# A nanobody against the decarboxylase UlaD

The starting design is a nanobody set against a largely helical face of UlaD, the 3-keto-L-gulonate-6-phosphate decarboxylase of Enterobacterales.

Target sequence: MLQVALDNQTMSDAYATTRLIADEVDIIEVGTILCVGEGVRAVRDLKALYPDKIVLADAKIADAGKILSRMCFEANADWVTVICCADINTAKGALEVAKEFGGDLQLN

Starting nanobody: QVQLQESGGGLVQAGGSLRLSCAASGNTDSIYFMGWYRQAPGKEREFVAGIIERRTRYADSVKGRFTISRDNAKNTVYLQMNSLKPEDTAVYYCAADAFGVRGRYWGQGTQVTVSS

The two are predicted to dock like this:
Amino acid sequence: MLQVALDNQTMSDAYATTRLIADEVDIIEVGTILCVGEGVRAVRDLKALYPDKIVLADAKIADAGKILSRMCFEANADWVTVICCADINTAKGALEVAKEFGGDLQLN
Amino acid sequence: QVQLQESGGGLVQAGGSLRLSCAASGNTDSIYFMGWYRQAPGKEREFVAGIIERRTRYADSVKGRFTISRDNAKNTVYLQMNSLKPEDTAVYYCAADAFGVRGRYWGQGTQVTVSS
Repeated sequence: MLQVALDNQTMSDAYATTRLIADEVDIIEVGTILCVGEGVRAVRDLKALYPDKIVLADAKIADAGKILSRMCFEANADWVTVICCADINTAKGALEVAKEFGGDLQLN
Repeated sequence: QVQLQESGGGLVQAGGSLRLSCAASGNTDSIYFMGWYRQAPGKEREFVAGIIERRTRYADSVKGRFTISRDNAKNTVYLQMNSLKPEDTAVYYCAADAFGVRGRYWGQGTQVTVSS
């Protein structure tokens, strides 16, 4: 599987990149910079336009695992990232939410 | 609750054109995405085109032939289909996503048949 990271600050730049390469990749990663710059709308809007792709929210969750993962999965993320050094309870909380939505977690 | 109603389907010769419309009614204020999917007999439903505000995406099989547009005042999305091919034959479904709603709204579908 091929993955592209959208590390843009704005949706406009993310769309410009996505339009060029979407046909070549299986996974569209909403990079951490884009998550901060546009919020979970970046996940929601990209998944709505590219429903056949896996959309990964690279939120790099370090704390508040249940809340942050829920925000991403409610925006229709398929996968969400947690920092590998996060507290085990943060990772367990995020995983519980992932299972509720039929999504998955990646340690980053 | 949102209801979607497609119209404009029909029978057309290959190379011809059709324009589909999808009108949204009900609680439409929070609709942020509208789009088109299609399903040919024995196939899975597939994405055709989508629009959020002014951003559009097309499936590769329809790029350059189909154009999606949206009239927000009427809560209506259009699909202009040009240079139609027999492989475009399918039931075309309108789809909409709204803020604060889990899941997607679907229309009942409109048949498009392209004869050779």

Residues are numbered sequentially along each chain, not by an antibody scheme. All structures and effects described here are computed predictions for the interface, not measurements.

The nanobody sits over the target's helical Arg44, Asp45, Ala48 and Leu49 and the loop that follows. From CDR1, Tyr32 lies against Arg44, and Phe33 covers Ala48 and Leu49. From CDR2, Ile52 meets Asp45 and Leu49, Arg57 reaches the loop, and Arg55 and Thr56 extend toward the target's Tyr15 and Arg19. CDR3 brings Phe99 to the target's Arg44 and Arg102 to its Phe101. In the framework, Phe47 rests on the target's Pro51, while Lys63 forms a salt bridge with the target's Asp23, which also has the binder's like-charged Asp60 nearby.

Each design is made from the best one so far, the parent, and compared with it.

## Around the target's Ala48 and Leu49

G50S, in CDR2, is expected to hurt badly. The binder's Gly50 only grazes the target's Leu49, yet with serine there the complex has no reliable predicted pose. There may be no room for a side chain, or the loop may need a backbone shape that glycine allows.

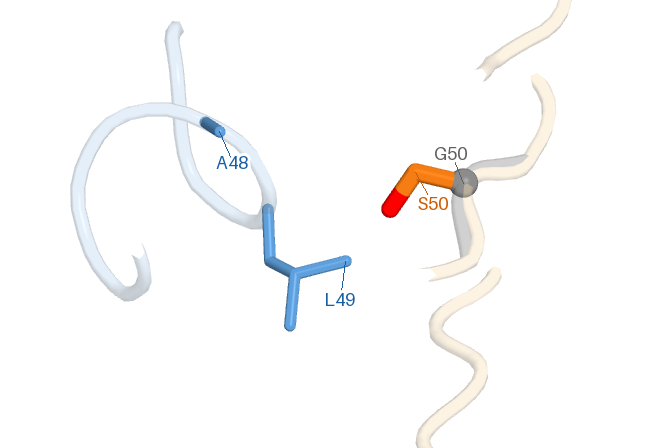
G50S overlaid on the parent's pose near the target's Ala48 and Leu49, with the old side chain gray, the new one orange and target residues blue. Each close-up shows one of several predicted models, with close polar atoms joined by dashes; the text counts only contacts that most of the models share.

Pairing F33Y in CDR1 with E53Y in CDR2 is also expected to hurt greatly. Phe33 covers the target's Ala48 and Leu49, while Glu53 just brushes its Arg41, and the variant cannot be placed with confidence. A hydroxyl may be unwelcome on that nonpolar patch, but the loss of the acid near Arg41 could equally be responsible.

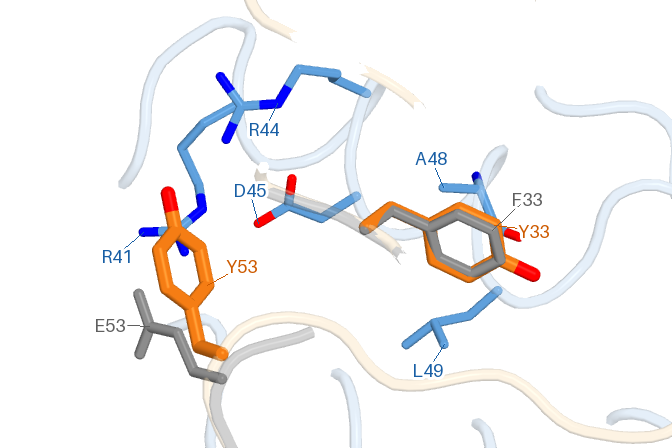
F33Y and E53Y on the parent's pose, with the target's Arg41, Arg44, Ala48 and Leu49.

In CDR3, R104I is expected to do serious harm. Arg104 makes only glancing contact with the target's Ala48, so the contacts do not explain why isoleucine leaves the binding mode uncertain.

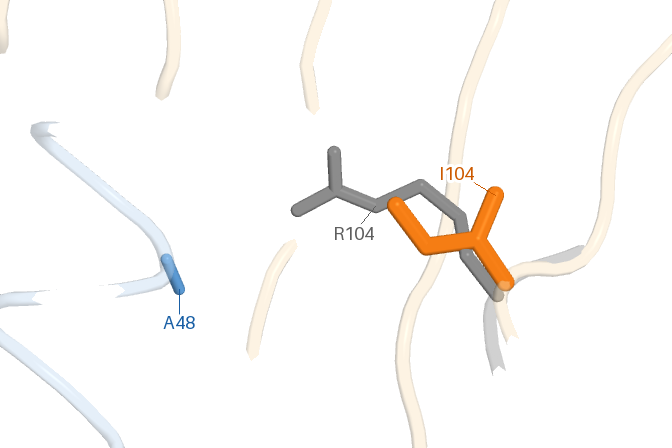
R104I on the parent's pose, beside the target's Ala48.

F33I together with G50S is expected to hurt severely. Isoleucine keeps position 33 nonpolar but removes the flat ring from the target's Ala48 and Leu49, and no dependable pose emerges. Since G50S does as much alone, we learn little about the isoleucine.

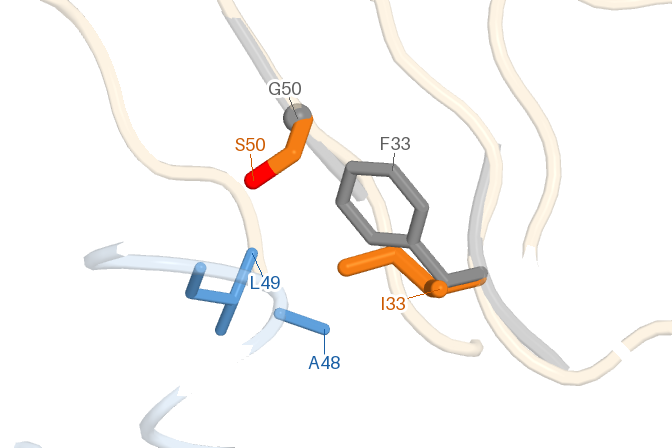
F33I and G50S on the parent's pose, facing the target's Ala48 and Leu49.

## The loop after Leu49 and the Arg44 flank

A large loss is expected from R57V in CDR2. The binder's Arg57 lies along the target's Leu49 and Tyr50, donates a hydrogen bond to the Leu49 backbone and forms a salt bridge with Asp52. Valine is short and can make neither polar interaction, which plausibly explains why the model no longer settles on a pose.

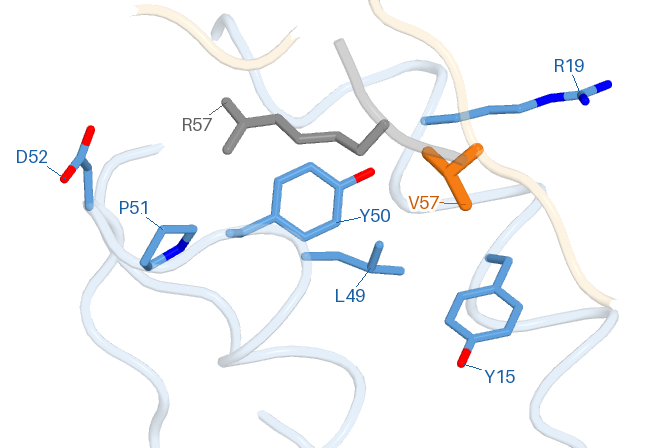
R57V with the target's Leu49, Tyr50, Pro51 and Asp52.

Y32F, in CDR1, is expected to make essentially no difference. Phenylalanine lies against the target's Arg44 as tyrosine does, suggesting that the hydroxyl adds little. Elsewhere, the binder's Arg55 loses contact with the target's Ser12 at no evident cost. The parent keeps its tyrosine.

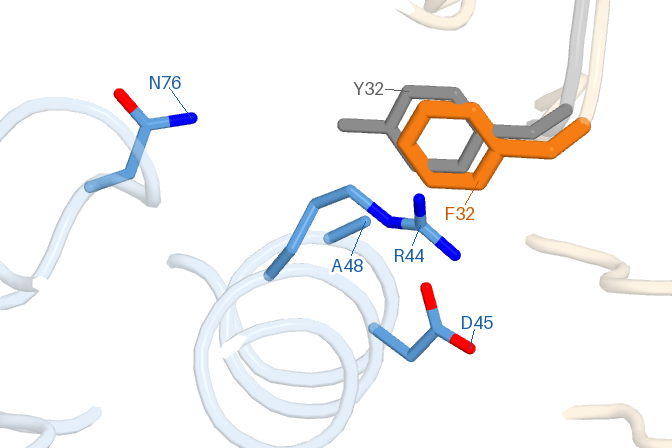
Y32F with the target's Arg44, Asp45, Ala48 and Asn76.

R57L is expected to hurt a great deal. Leucine could imitate more of arginine's aliphatic stem against the target's Leu49 and Tyr50 than valine can, but its pose is unreliable too. Together, the two designs suggest that the site needs the charged, hydrogen-bonding tip.

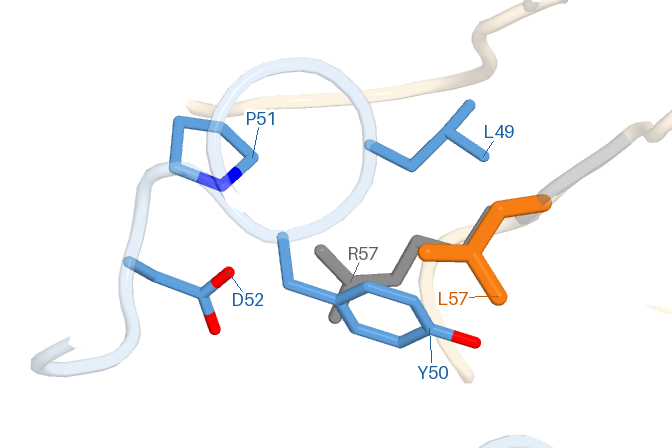
R57L on the parent's pose, against the target's Leu49 through Asp52.

## The CDR3 contacts and the CDR2 face

Two CDR3 substitutions, F99L and R102G, are together expected to hurt considerably. They shrink the side chain on the target's Arg44 and remove the one on its Phe101, and the predicted arrangement becomes doubtful. Glycine could also loosen the loop, but the two effects cannot be separated.

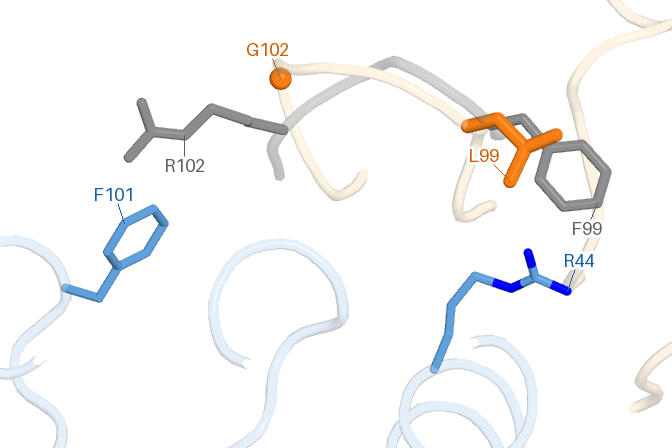
F99L and R102G on the parent's pose, with the target's Arg44 and Phe101.

With G50L and I51L in CDR2, the design is expected to fare far worse. Both original residues sit at the margin of the target's Leu49, and the variant finds no convincing placement. Leucine at 50 might have added nonpolar contact, so the result fits a position that is intolerant of side chains, though I51L may contribute.

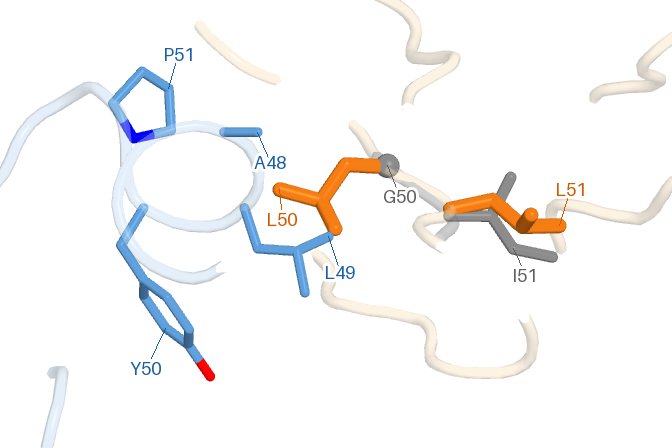
G50L and I51L on the parent's pose, near the target's Ala48 through Pro51.

R55V in CDR2, combined with R104P in CDR3, is expected to help greatly. Arg55 lies against the target's Ser12 and Tyr15, and valine keeps the Tyr15 contact with a compact, uncharged side chain. That may suit an aromatic surface with the target's positive Arg19 nearby. Pro104 gives up arginine's faint contact with the target's Ala48 and makes no lasting one of its own, so any benefit is probably conformational. Given R104I, simply removing that arginine is not enough. Neither substitution can claim the gain alone, and both pass into the new parent.

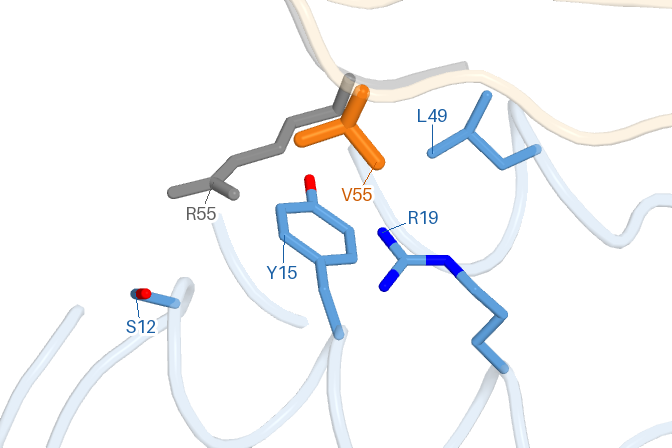
R55V with the target's Ser12, Tyr15, Arg19 and Leu49.

On this parent, E53P is expected to hurt badly. The binder's Glu53 has only a marginal contact with the target's Arg41, yet the proline variant has no trustworthy pose. Proline may distort CDR2, or the charge may matter more than the contact suggests, which would also fit the earlier design containing E53Y.

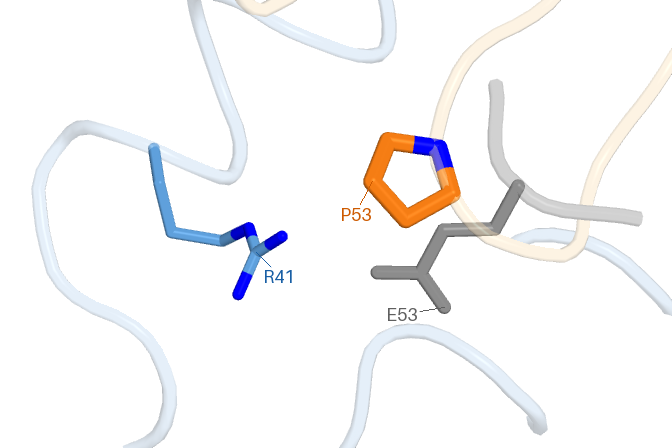
E53P beside the target's Arg41.

I51L with I52E is expected to carry a heavy penalty. The binder's Ile51 is peripheral to the target's Leu49, but Ile52 presses against both Leu49 and Asp45, and the variant's placement is uncertain. Glutamate would put a negative charge beside an acid and a hydrophobic side chain. That makes it the likelier culprit, though it is not tested alone.

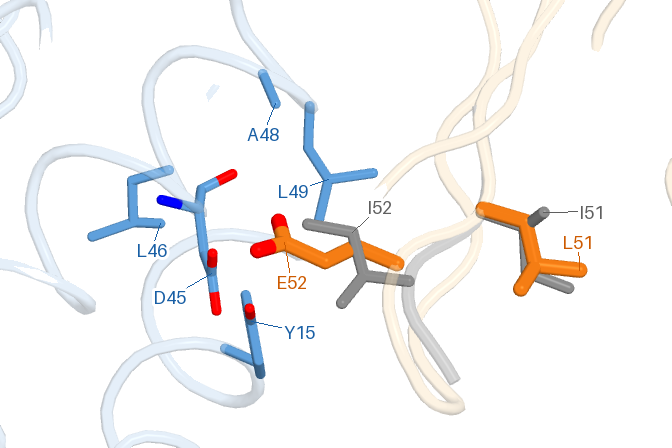
I52E and I51L on the parent's pose, with the target's Tyr15, Asp45 and Leu49.

## Across the helix from Arg44 to Leu49

Y32T and G50R are jointly expected to hurt severely. Threonine takes the ring away from the target's Arg44, while arginine adds a long, charged side chain where glycine skims its Leu49. The model cannot place this binder reliably, and either change could account for that.

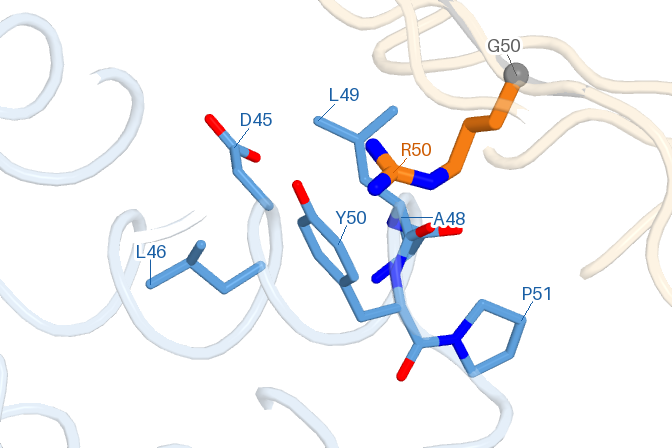
G50R on the parent's pose, with the target's Asp45, Ala48, Leu49 and Tyr50.

A design carrying F33Y and R102S is expected to be much worse than the parent. It adds a hydroxyl over the target's Ala48 and Leu49 and shortens the side chain that reaches its Phe101, leaving no well-defined pose. Both positions have now changed in two unfavorable designs, which is suggestive, but always with a partner substitution.

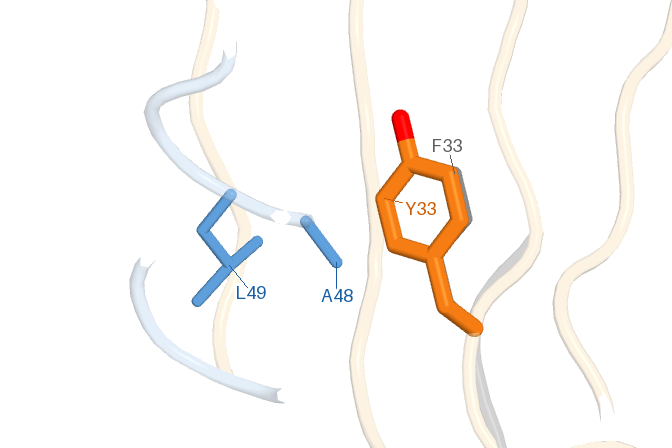
F33Y with the target's Ala48 and Leu49.

The combination of G50T and F99L is likewise expected to hurt greatly. Threonine adds a branched side chain near the target's Leu49, leucine replaces the ring on its Arg44, and the docking is again uncertain. Every replacement of the binder's Gly50 has come with this result, so it is weak evidence against Leu99.

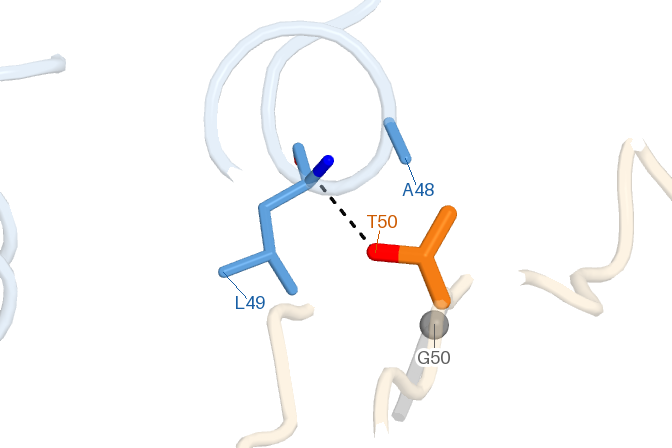
G50T with the target's Ala48 and Leu49.

## The Tyr15 side and the CDR3 approach to the helix

V55W with R57Y is expected to do major damage. A bulky indole replaces the valine on the target's Tyr15, and tyrosine cannot reproduce arginine's salt bridge with the target's Asp52. No credible pose remains. The earlier substitutions at 57 suggest that losing the arginine would suffice, so tryptophan's role is unresolved.

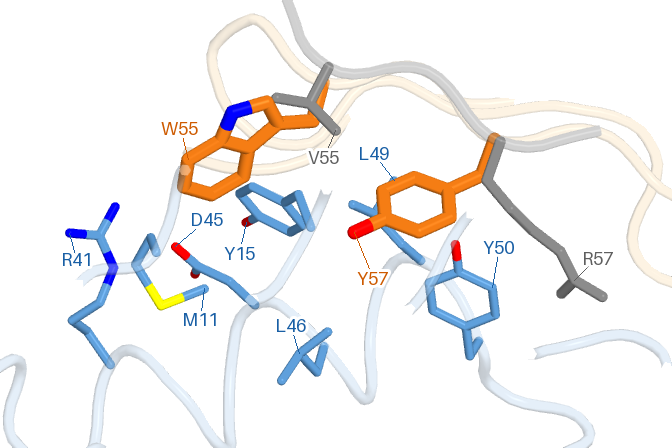
R57Y and V55W on the parent's pose, with the target's Tyr15, Asp45, Leu49 and Tyr50.

D97L, in CDR3, is expected to help. Where aspartate hardly reaches the target's Ala48, leucine sits against it. An alanine methyl offers a carboxylate nothing, so the gain probably comes from covering it with a nonpolar side chain. The binder's Asp60 also comes into contact with the target's Asp23, which is hard to read as a benefit between like charges. Leu97 joins the parent.

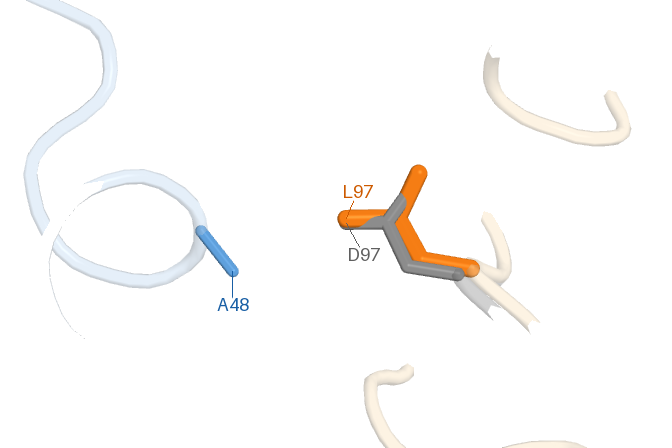
D97L against the target's Ala48.

Together, I51Y and V55S are expected to hurt substantially. In this parent Val55 contacts both Tyr15 and Leu49 of the target, while the binder's Ile51 only skirts Leu49. The variant lacks a reliable pose. Serine would give up nonpolar contact and tyrosine might crowd CDR2, and we cannot tell which dominates.

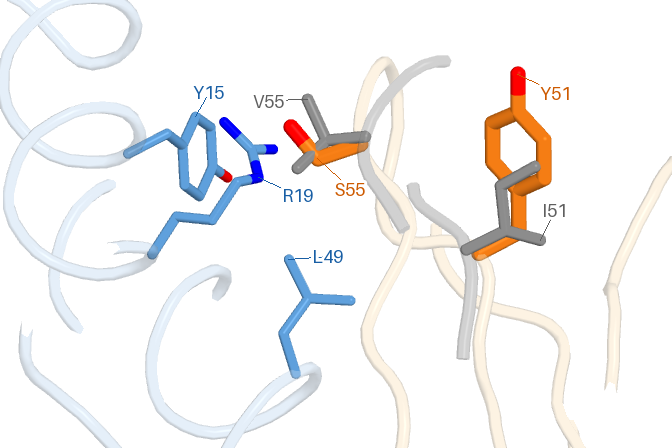
V55S and I51Y on the parent's pose, with the target's Tyr15, Arg19 and Leu49.

F99V with G103P, both in CDR3, is expected to help. Valine retains only a trace of phenylalanine's contact with the target's Arg44, and neither glycine nor proline at 103 touches the target consistently. The binder's Arg102, however, gains a hydrogen bond to the target's Asn76. Proline may stiffen the loop and aim that arginine, or valine may let the loop settle differently. Both substitutions are kept.

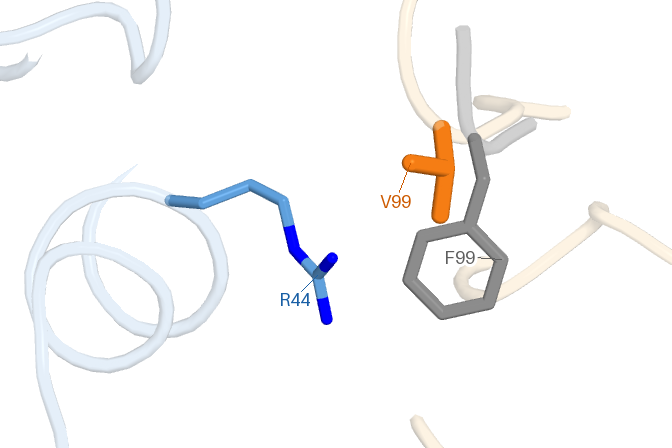
F99V beside the target's Arg44.

## The resulting complex

The best design carries R55V, D97L, F99V, G103P and R104P. It is predicted to be far better than the start, with a confidently modelled interface in which framework Tyr37 joins Phe47 on the target's Pro51.

Final nanobody: QVQLQESGGGLVQAGGSLRLSCAASGNTDSIYFMGWYRQAPGKEREFVAGIIERVTRYADSVKGRFTISRDNAKNTVYLQMNSLKPEDTAVYYCAALAVGVRPPYWGQGTQVTVSS

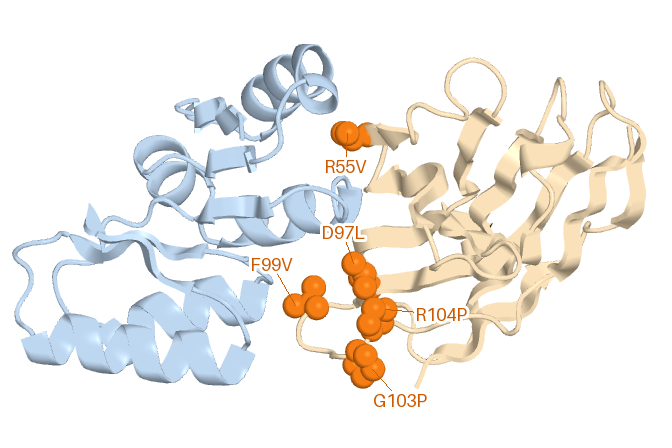
The whole final complex, with the target pale blue, the binder pale orange and side chains that differ from the start as orange spheres.

## What this target wants

The predictions favor nonpolar cover over the target's Ala48 and Leu49, supplied by the binder's Phe33, Ile52 and Leu97, with a compact valine at 55 against the target's Tyr15. Of these, only Leu97 is supported by a single substitution. Beside that patch they favor arginine at binder position 57, bonding to the target's Leu49 backbone and Asp52.

Around the edge, tyrosine or phenylalanine at 32 serves equally against the target's Arg44, and the ring at 99 appears dispensable, at least alongside Pro103. The best model also keeps Arg102 on the target's Asn76 and Phe101, framework aromatics on its Pro51, and Lys63 paired with its Asp23. Prolines at binder positions 103 and 104 accompany gains without steady target contact, though neither is tested alone.

The predictions argue against replacing the binder's Gly50, putting an aliphatic residue at 57, or using proline at 53 or isoleucine at 104. On the weaker evidence of paired substitutions, they also disfavor added polarity at 33, 52 or 55, changes to Ile51 and a short side chain at 102. A residue with little target contact is not necessarily free to change.